# A nanobody against a bacterial globin-sensor protein

A tyrosine on a helix of the target, a bacterial globin-sensor domain-containing protein, hydrogen-bonds to the backbone of the starting nanobody's CDR3 loop. Around it lie hydrophobic side chains and several arginines.

Target sequence: MSERQVVDTDTAQEFMSQILDVVDVERLAGIATELEAKSAWFQERLTSAALASMTSDGFEELLGRVFATRGKTRKTLLAMPFEDVRAWMADLLYGDDELPVRFQRFADHLDGVADNLRIDFASELLHFNDPERHWLWTRWMWDPKTKTGSVPLVTYAEYDLGGETAAEVYMKIGRAVAFVHEVGGAAGFQTISRSIFGTDVFLCCVYVVYAYTVLKMRMTQEFNKVMPGLTEFCRRLLGLHRKGPQVAAAPGA

Starting binder: QVQLVETGGGLVQPGGSLRLSCTASGFYVDQINMNWVRQAPGKGLEWLSGIISIFESYYYADSVKGRFTISRDNAKNTLYLQMNSLQPDDTAVYFCAKDPSDTILSFLKGDIDIWGQGTQVTVSS

This is the structural model for those sequences.
């Protein structure tokens, strides 16, 4: 399948127009730059050697930079034997098997735990550690349980994002995101960034614009007072929003 | 073994108050969108209030706004509905309800995957 058979470029263009009605492209480019810094931070800490020597304190610092580990799921991971979790992460990132096999094995180790740990966490580790080879899949991009997310908002309805296993869906989302990335010039969102992080920001903005449109149509004025602005919402979904003492300066660039 | 148990219903005079509790097991209330729904005698389900987990934000139907307050205690894994200024037409079975996900779009779709057994609230006329 080509990107023209998967991505509804006209709809992506329309979303980009709506996004720019509420935020300047320079602010979106700033978010993409923050993602580059986050990825560089991950790459320093998740080399094979760095992972092998990682302490539980270093692991806790890593979890502070992952969207998937918000709330009680952070505590769930911290309660597990750290040697086991570290081994699962090493297998996910550097194991000898094919990517779908490693992804599924990681998810299976966490069976019976919240999907954000089984799926979103694995995807964030893979993507931010190697953004040129691995993609982001969070449930705001595609949630197979509810059939919702930003990816189906810019792809044709006949493009099947479903699957029986986490690995099958992960690979399908990767192909869809690659096609979305390829239309970035035609759709206009390449102006955010030419890297995959520009596509991440775009897909995040699609989610937020759509959610706010539907929420404004259905919710009272009091709801609108408590919603964050588009850029703050996007930063939260991308794991760039920190409320606690975990804020560390990005490495110098 | 996912379970929701409502308590706190009962008989109350018009203008009175009640606080409903919903204790969850098998999942964490702060990781999932949670809702209160009611069913008055002979009527359909009416959504009252919910929490969108991803934002920790609280929402209300117009019919209960200003009178009802949703809250939660994450340490006790419990959802609450504080109901003030109760009137006879608030008489209903009140359910807490679990959404399948923690996202805004899941909340807006409104698919409920787990319901409690319900607790009866009766406001005498």
């Amino acid at each position: 399948m080509s990107e023209r058979q998967v991505v509804d470029t006209d709809t992506a263009q329309e979303f980009m127009s709506q996004i720019l009605d509420v935020v300047d492209v320079e602010r979106l480019a700033g978010i993409a730059t923050e993602l580059e810094a986050k990825s560089a931070w991950f790459q320093e800490r998740l080399t094979s050697a760095a992972l092998a020597s990682m302490t539980s304190d270093g692991f806790e610092e890593l979890l502070g930079r992952v969207f998937a580990t918000r709330g009680k799921t952070r505590k769930t991971l911290l309660a597990m034997p750290f040697e086991d979790v570290r081994a699962w992460m090493a297998d996910l990132l550097y194991g000898d098997d094919e990517l779908p096999v490693r992804f599924q094995r990681f998810a299976d180790h966490l069976d019976g735990v919240a999907d954000n740990l089984r799926i979103d966490f694995a995807s964030e580790l893979l993507h931010f550690n190697d953004p040129e080879r691995h993609w982001l899949w969070t449930r705001w991009m595609w949630d197979p349980k509810t059939k919702t997310g930003s990816v189906p908002l810019v792809t044709y309805a006949e493009y099947d994002l479903g699957g029986e296993t986490a690995a099958e869906v992960y690979m399908k989302i990767g192909r869809a995101v690659a096609f979305v990335h390829e239309v970035g010039g035609a759709a206009g969102f390449q102006t955010i960034s030419r890297s995959i992080f520009g596509t991440d920001v775009f897909l995040c903005c699609v989610y937020v614009v759509y959610a706010y449109t539907v929420l404004k149509m259905r919710m009272t004025q009091e709801f609108n007072k408590v919603m964050p602005g588009l850029t703050e919402f996007c930063r939260r979904l991308l794991g760039l929003h920190r409320k606690g003492p975990q804020v560390a300066a990005a490495p110098g660039a | 073994q996912v379970q929701l148990v409502e308590t706190g219903g009962g008989l109350v005079q018009p203008g009175g108050s009640l606080r409903l509790s919903c204790t969850a097991s098998g999942f964490y209330v702060d990781q999932i969108n949670m809702n209160w729904v009611r069913q008055a005698p002979g009527k359909g389900l009416e959504w009252l209030s919910g929490i969108i987990s991803i934002f920790e934000s609280y929402y209300y139907a117009d019919s209960v706004k200003g009178r009802f307050t949703i809250s939660r205690d994450n340490a006790k894994n419990t959802l609450y509905l504080q109901m003030n200024s109760l009137q006879p037409d608030d008489t209903a079975v009140y359910f807490c309800a679990k959404d399948p996900s923690d996202t805004i779009l899941s909340f807006l779709k409104g698919d409920i995957d787990i319901w409690g057994q319900g607790t009866q609230v009766t406001v005498s006329s």

All structures and effects on binding here are a model's informed guesses, not measurements. Each trial is compared with the parent sequence, the best design so far. Numbering runs sequentially along each chain and follows no antibody scheme.

## Trial 1

Problem: Binder Pro100 rests on target Thr146, and binder Asp102 forms salt bridges with target Arg70 and Arg139. After Pro100 to Glu and Asp102 to Tyr, is the binder predicted to attach better?

Solution: No, it is predicted to attach less well. No reliable pose emerges, and neither replacement can be blamed alone.

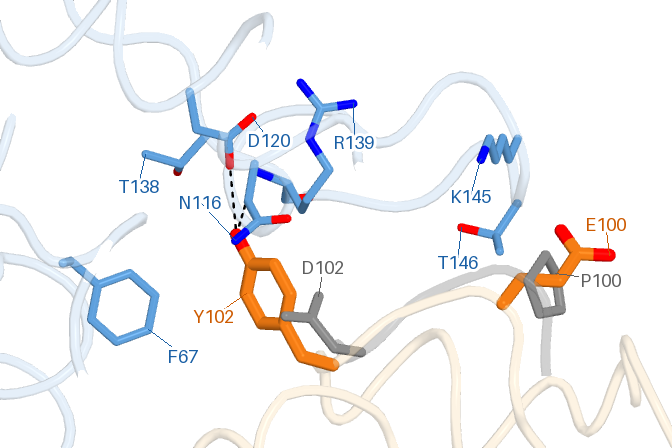
Pro100 to Glu and Asp102 to Tyr near target Arg139 and Thr146, with old side chains gray, new ones orange and target residues blue. Here and below, any dashes link polar atoms that lie close in one sampled model; the discussion ignores those that don't recur across predictions.

## Trial 2

Problem: Binder Leu105 nestles among target Thr148, Gly149, Tyr207, Tyr210 and Ala211; binder Lys109 hydrogen-bonds to the backbone of target Thr146. Could Leu105 to Val with Lys109 to Glu cost some predicted grip?

Solution: Yes, the modelled grip loosens, and the placement becomes uncertain. Valine may reach too little of the pocket, and glutamate cannot donate lysine's hydrogen bond.

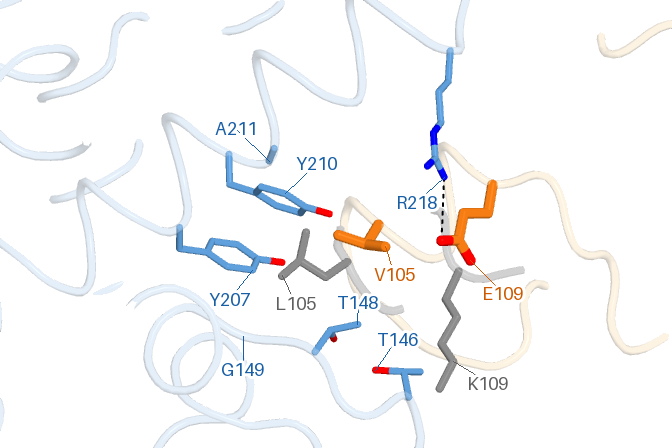
Leu105 to Val and Lys109 to Glu near target Thr146, Tyr207 and Tyr210.

## Trial 3

Problem: Binder Asp30, in CDR1, lies against target Lys72. Assess whether Asp30 to Thr is expected to gain or lose affinity.

Solution: It is expected to lose affinity. The new contacts are uncertain, but removing a negative charge beside lysine plausibly costs an attraction.

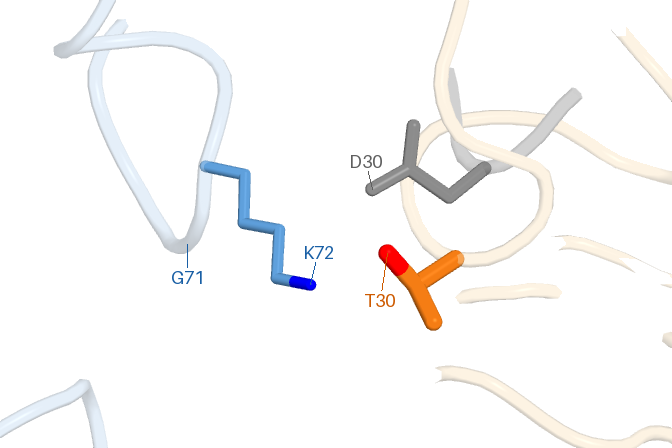
Asp30 to Thr beside target Gly71 and Lys72.

## Trial 4

Problem: Binder Leu108 touches target Val214 and Leu215, and its backbone hydrogen-bonds to target Arg218. Is predicted binding worse or better with Leu108 to Gly?

Solution: Worse, with no dependable pose computed. Glycine presumably gives up the hydrophobic contact and makes CDR3 floppier.

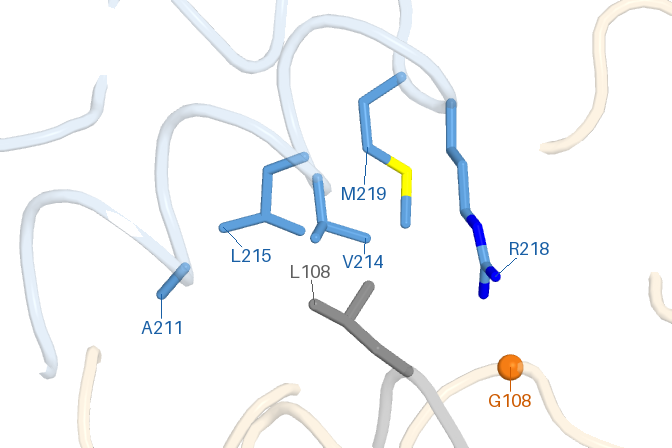
Leu108 to Gly, laid onto the parent sequence's pose, near target Val214, Leu215 and Arg218.

## Trial 5

Problem: Binder Tyr28 leans on target Lys72, and binder Pro100 on target Thr146. Would Tyr28 to Gln with Pro100 to Ser damage the modelled interface?

Solution: Yes, predicted binding suffers. The binder cannot be placed reliably; either polar replacement might sacrifice packing that a ring supplies.

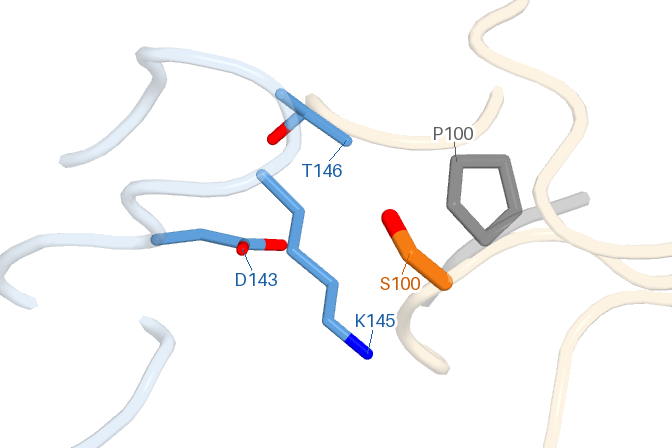
Pro100 to Ser near target Asp143, Lys145 and Thr146.

## Trial 6

Problem: Binder Ile104 contacts target Ala211, Leu215 and Phe233, and its backbone hydrogen-bonds to target Tyr207. State how Ile104 to Met alters the computed interaction.

Solution: The computed interaction is diminished. With no trustworthy pose, one can only infer that the longer, unbranched methionine fits this hydrophobic space poorly.

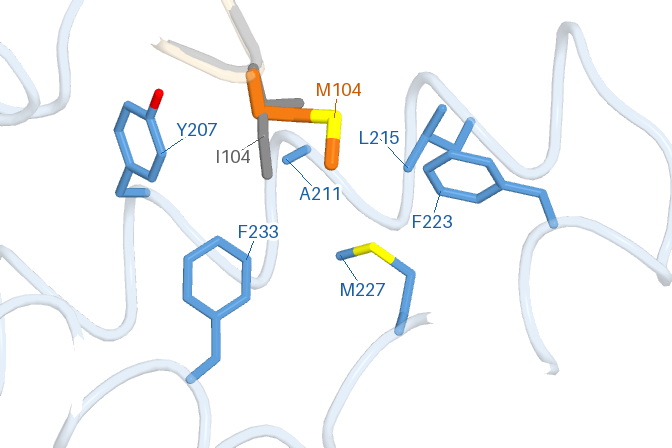
Ile104 to Met among target Tyr207, Leu215 and Phe233.

## Trial 7

Problem: Binder Ile104 still sits against target Ala211, Leu215 and Phe233. After Ile104 to Val, is the binder predicted to attach better?

Solution: Yes, predicted attachment improves, and Val104 enters the parent sequence. It retains the backbone bond to target Tyr207 and presses against that residue and Phe233. The pose shifts: binder Asp30 hydrogen-bonds to the backbone of target Lys72 and binder Trp47 meets target Phe223, although binder Asp102 loses its bridge to target Arg139. A smaller side chain that keeps isoleucine's branching may let the binder settle better.

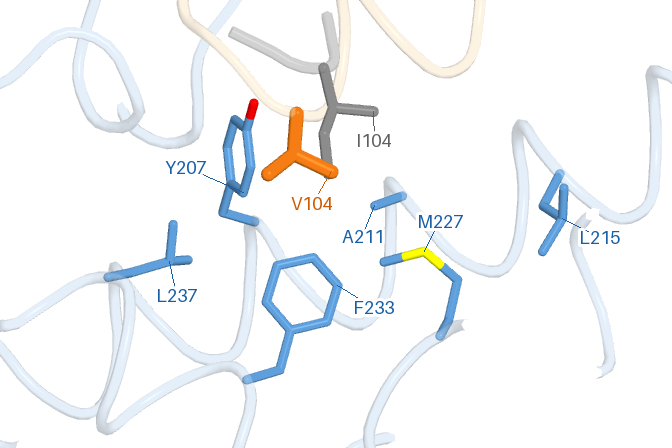
Ile104 to Val among target Tyr207, Ala211 and Phe233.

## Trial 8

Problem: In CDR2, binder Ser53 hydrogen-bonds to target Arg70, and binder Phe55 touches target Phe233, Arg236 and Leu237. Could Ser53 to Glu with Phe55 to Leu weaken the predicted grip?

Solution: No, the modelled grip tightens, and both are carried forward. Glu53 forms a salt bridge with target Arg70. Leu55 stays against target Phe233 and Arg236, its backbone now hydrogen-bonding to the latter, and binder Asp102 regains its bridge to target Arg139. The new charge pairing probably helps, though the replacements' shares cannot be separated.

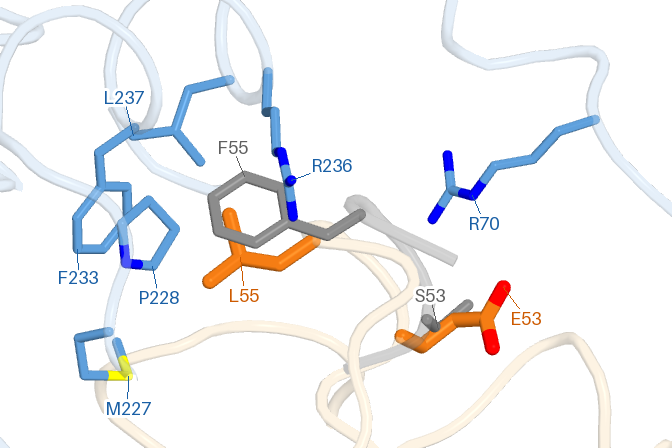
Ser53 to Glu and Phe55 to Leu near target Arg70, Phe233 and Arg236.

## Trial 9

Problem: Binder Glu53 pairs with target Arg70, while binder Leu105 contacts target Tyr207, Tyr210 and Ala211. Assess the expected change in affinity with Glu53 to Ala and Leu105 to Trp.

Solution: A large loss is expected, and no convincing pose appears. Alanine cannot form the salt bridge and tryptophan may overfill the pocket; either could be responsible.

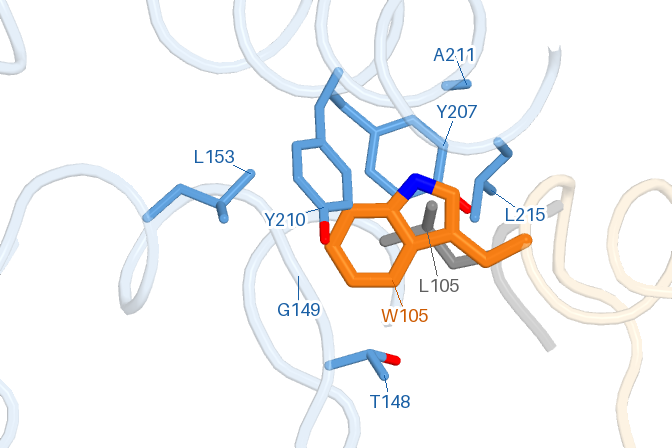
Leu105 to Trp among target Tyr207, Tyr210 and Ala211.

## Trial 10

Problem: Binder Tyr28 rests on target Lys72, and binder Tyr59 on target Phe223, Val226 and Met227. Is predicted binding worse or better with Tyr28 to Asn and Tyr59 to Trp?

Solution: Far worse, by prediction. Asn28 only grazes target Lys72, while Trp59 trades target Val226 for Leu215. Lost packing along the lysine would also fit trial 5, but tryptophan's bulk may contribute.

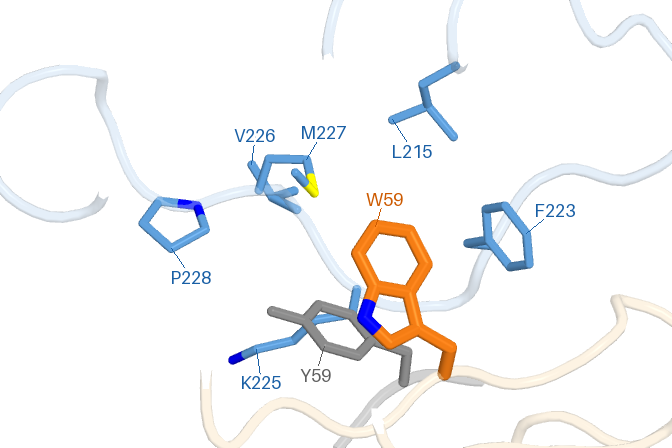
Tyr59 to Trp near target Leu215, Phe223, Val226 and Met227.

## Trial 11

Problem: Binder Gly110, in CDR3, has no consistent contact with the target. Would Gly110 to Asp damage the modelled interface?

Solution: Yes, binding is predicted to suffer. Asp110 just brushes target Arg218, and binder Pro100 gains contact with target Thr146. These contacts do not explain the loss; perhaps the loop needs glycine's backbone freedom.

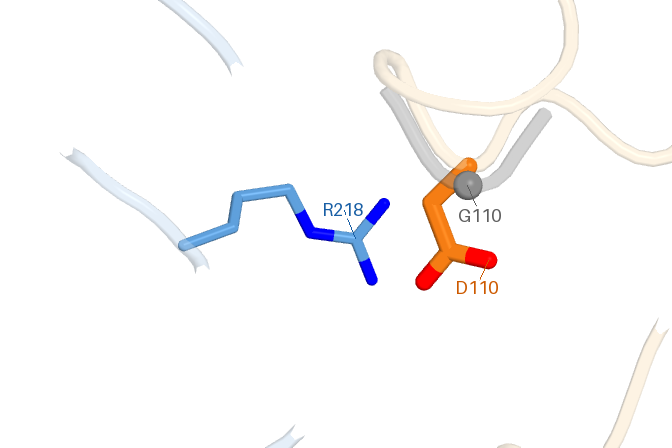
Gly110 to Asp beside target Arg218.

## Trial 12

Problem: Binder Thr103 touches target Arg139 and Asp143. Binder Leu108 contacts target Ala211, Leu215 and Phe223, with a backbone bond to Arg218. State how Thr103 to Asp with Leu108 to Ile alters the computed interaction.

Solution: The computed interaction is greatly diminished. Asp103 puts a like charge beside target Asp143, and Ile108 keeps hydrophobic contact but loses the backbone bond. Hydrogen bonds from binder Ser101 to target Asp143 and from binder Val104 to target Tyr207 also disappear. Repulsion, altered branching or both may distort CDR3.

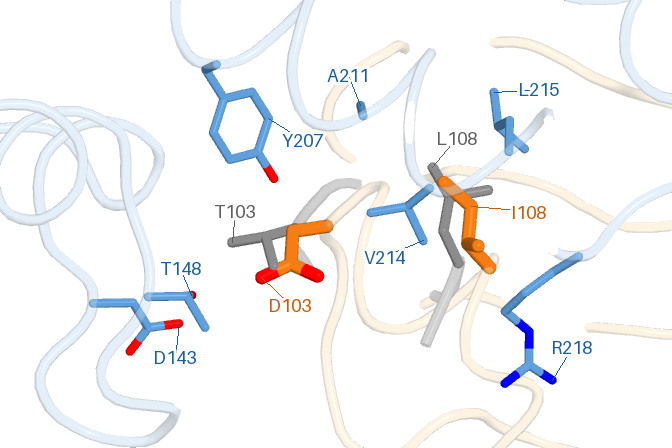
Thr103 to Asp and Leu108 to Ile near target Asp143, Leu215 and Arg218.

## Trial 13

Problem: Binder Leu105 sits against target Tyr207, Tyr210 and Ala211, and binder Phe107 against target Phe223. After Leu105 to Ile and Phe107 to Pro, is the binder predicted to attach better?

Solution: No, it is predicted to attach far less well. In a shifted pose, Ile105 contacts target Ala211, Val214 and Leu215, and Pro107 meets target Thr148. Binder Val104 loses its bond to target Tyr207, and binder Asp102 its bridge to target Arg70. Proline's rigidity or isoleucine's shape may rearrange the loop.

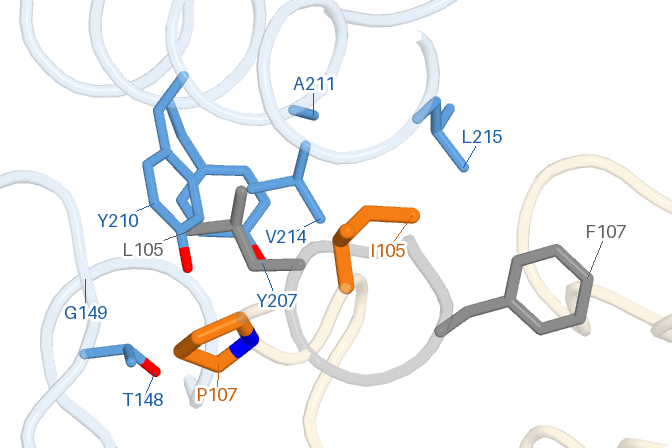
Leu105 to Ile and Phe107 to Pro near target Thr148, Tyr207 and Val214.

## Trial 14

Problem: Binder Pro100 only skims target Lys145 and Thr146, while binder Asp102 forms salt bridges with target Arg70 and Arg139. Could Pro100 to Leu with Asp102 to Ser cost some predicted grip?

Solution: No, the modelled grip tightens, and both join the parent sequence. Leu100 settles against target Lys145 and Thr146, while Ser102 hardly reaches target Asn116 and Arg139. Binder Glu56 gains a salt bridge with target Arg242, and binder Leu105 and Lys109 meet target Val214. These gains appear to outweigh the lost bridges, though neither replacement is tested alone.

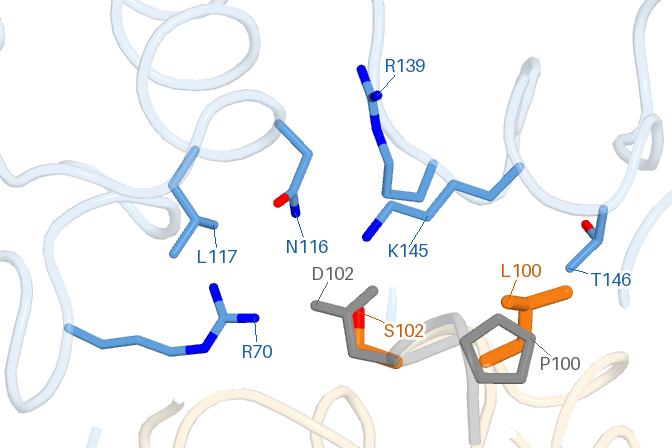
Pro100 to Leu and Asp102 to Ser near target Arg70, Arg139, Lys145 and Thr146.

## Trial 15

Problem: Binder Leu105 now contacts target Tyr207, Tyr210, Ala211 and Val214. Assess whether Leu105 to His is expected to gain or lose affinity.

Solution: It is expected to lose a great deal. His105 keeps the backbone bond and tyrosine contacts and reaches target Thr148, but leaves target Ala211 and Val214. A flat, polar ring probably fills this hydrophobic pocket poorly. A preference for leucine's shape would also fit the paired trials with valine, tryptophan and isoleucine.

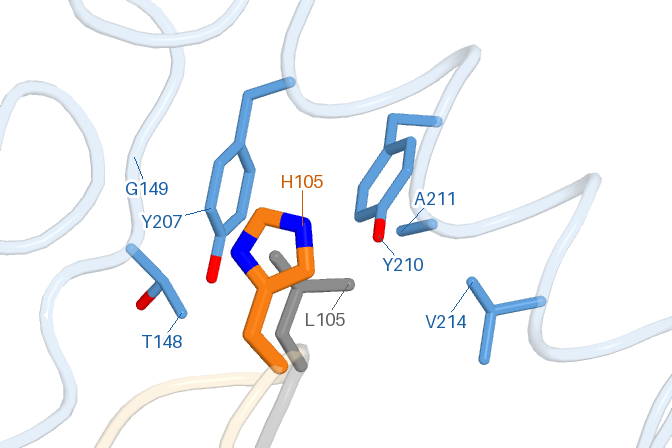
Leu105 to His among target Thr148, Tyr207, Tyr210 and Val214.

## Trial 16

Problem: Binder Glu53 pairs with target Arg70, and binder Thr103 lies against target Arg139 and Asp143. Is predicted binding worse or better with Glu53 to Ala and Thr103 to Gly?

Solution: Predicted binding is far worse, and the pose is unresolved. Losing the salt bridge is a suspect, as in trial 9, but glycine could also remove packing and slacken CDR3.

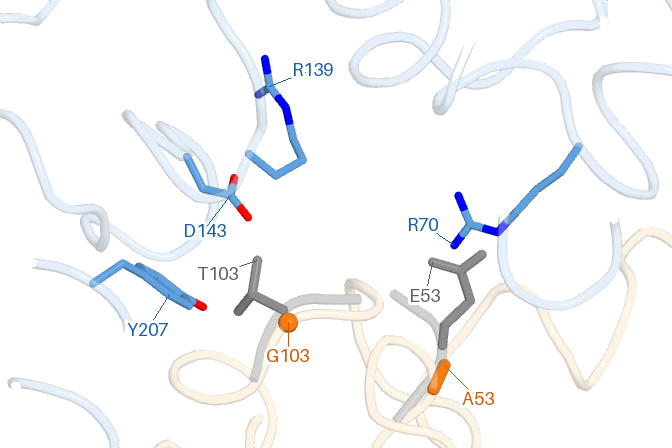
Glu53 to Ala and Thr103 to Gly near target Arg70, Arg139 and Asp143.

## Trial 17

Problem: Binder Asp30 hydrogen-bonds to the backbone of target Lys72, and binder Ser102 lightly brushes target Asn116 and Arg139. Would Asp30 to Thr with Ser102 to Lys damage the modelled interface?

Solution: Yes, predicted binding suffers badly, leaving no reliable pose. Thr30 is unfavorable alone in trial 3, and Lys102 may add repulsion from target Arg70 and Arg139.

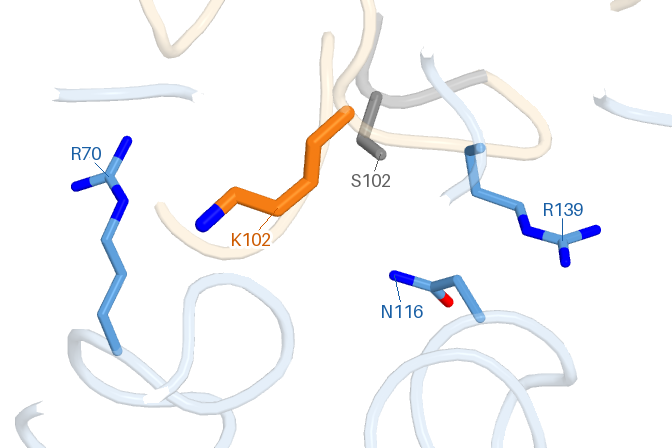
Ser102 to Lys near target Arg70, Asn116 and Arg139.

## What this target wants

The best design of the series comes from trial 14 and is predicted to bind far better than the start. It carries Ser53 to Glu, Phe55 to Leu, Pro100 to Leu, Asp102 to Ser and Ile104 to Val.

Final binder: QVQLVETGGGLVQPGGSLRLSCTASGFYVDQINMNWVRQAPGKGLEWLSGIIEILESYYYADSVKGRFTISRDNAKNTLYLQMNSLQPDDTAVYFCAKDLSSTVLSFLKGDIDIWGQGTQVTVSS

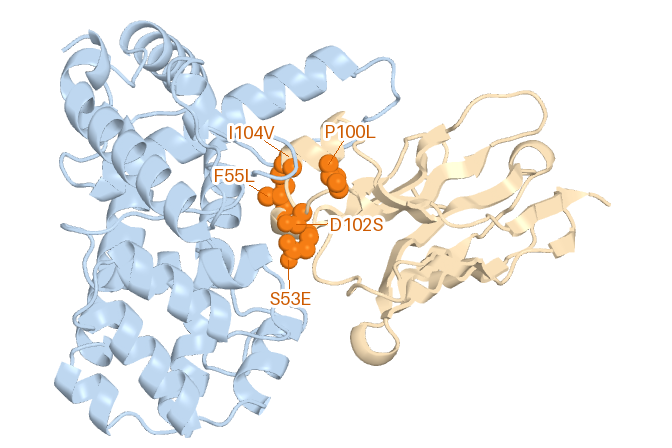
The final complex, with the target pale blue, the binder pale orange and side chains that differ from the start as orange spheres.

The predictions favor a closely fitted hydrophobic CDR3. Binder Val104 and Leu105 carry its center, with their backbones bonded to target Tyr207, while binder Leu108 covers target Ala211 and Leu215. Single replacements support these choices, along with binder Asp30 beside target Lys72 and glycine at binder position 110.

Paired replacements give less direct support to binder Glu53 opposite target Arg70, binder Leu55 against target Phe233, binder Leu100 against target Lys145 and Thr146, and binder Tyr28 along target Lys72. They also favor small, neutral, polar side chains at binder positions 102 and 103.

On the binder, the predictions argue against methionine at 104, glycine at 108 and every tested substitute for Leu105. More tentatively, they discourage proline at 107, a bulky or positive side chain at 102, and a negative charge at 103, next to target Asp143.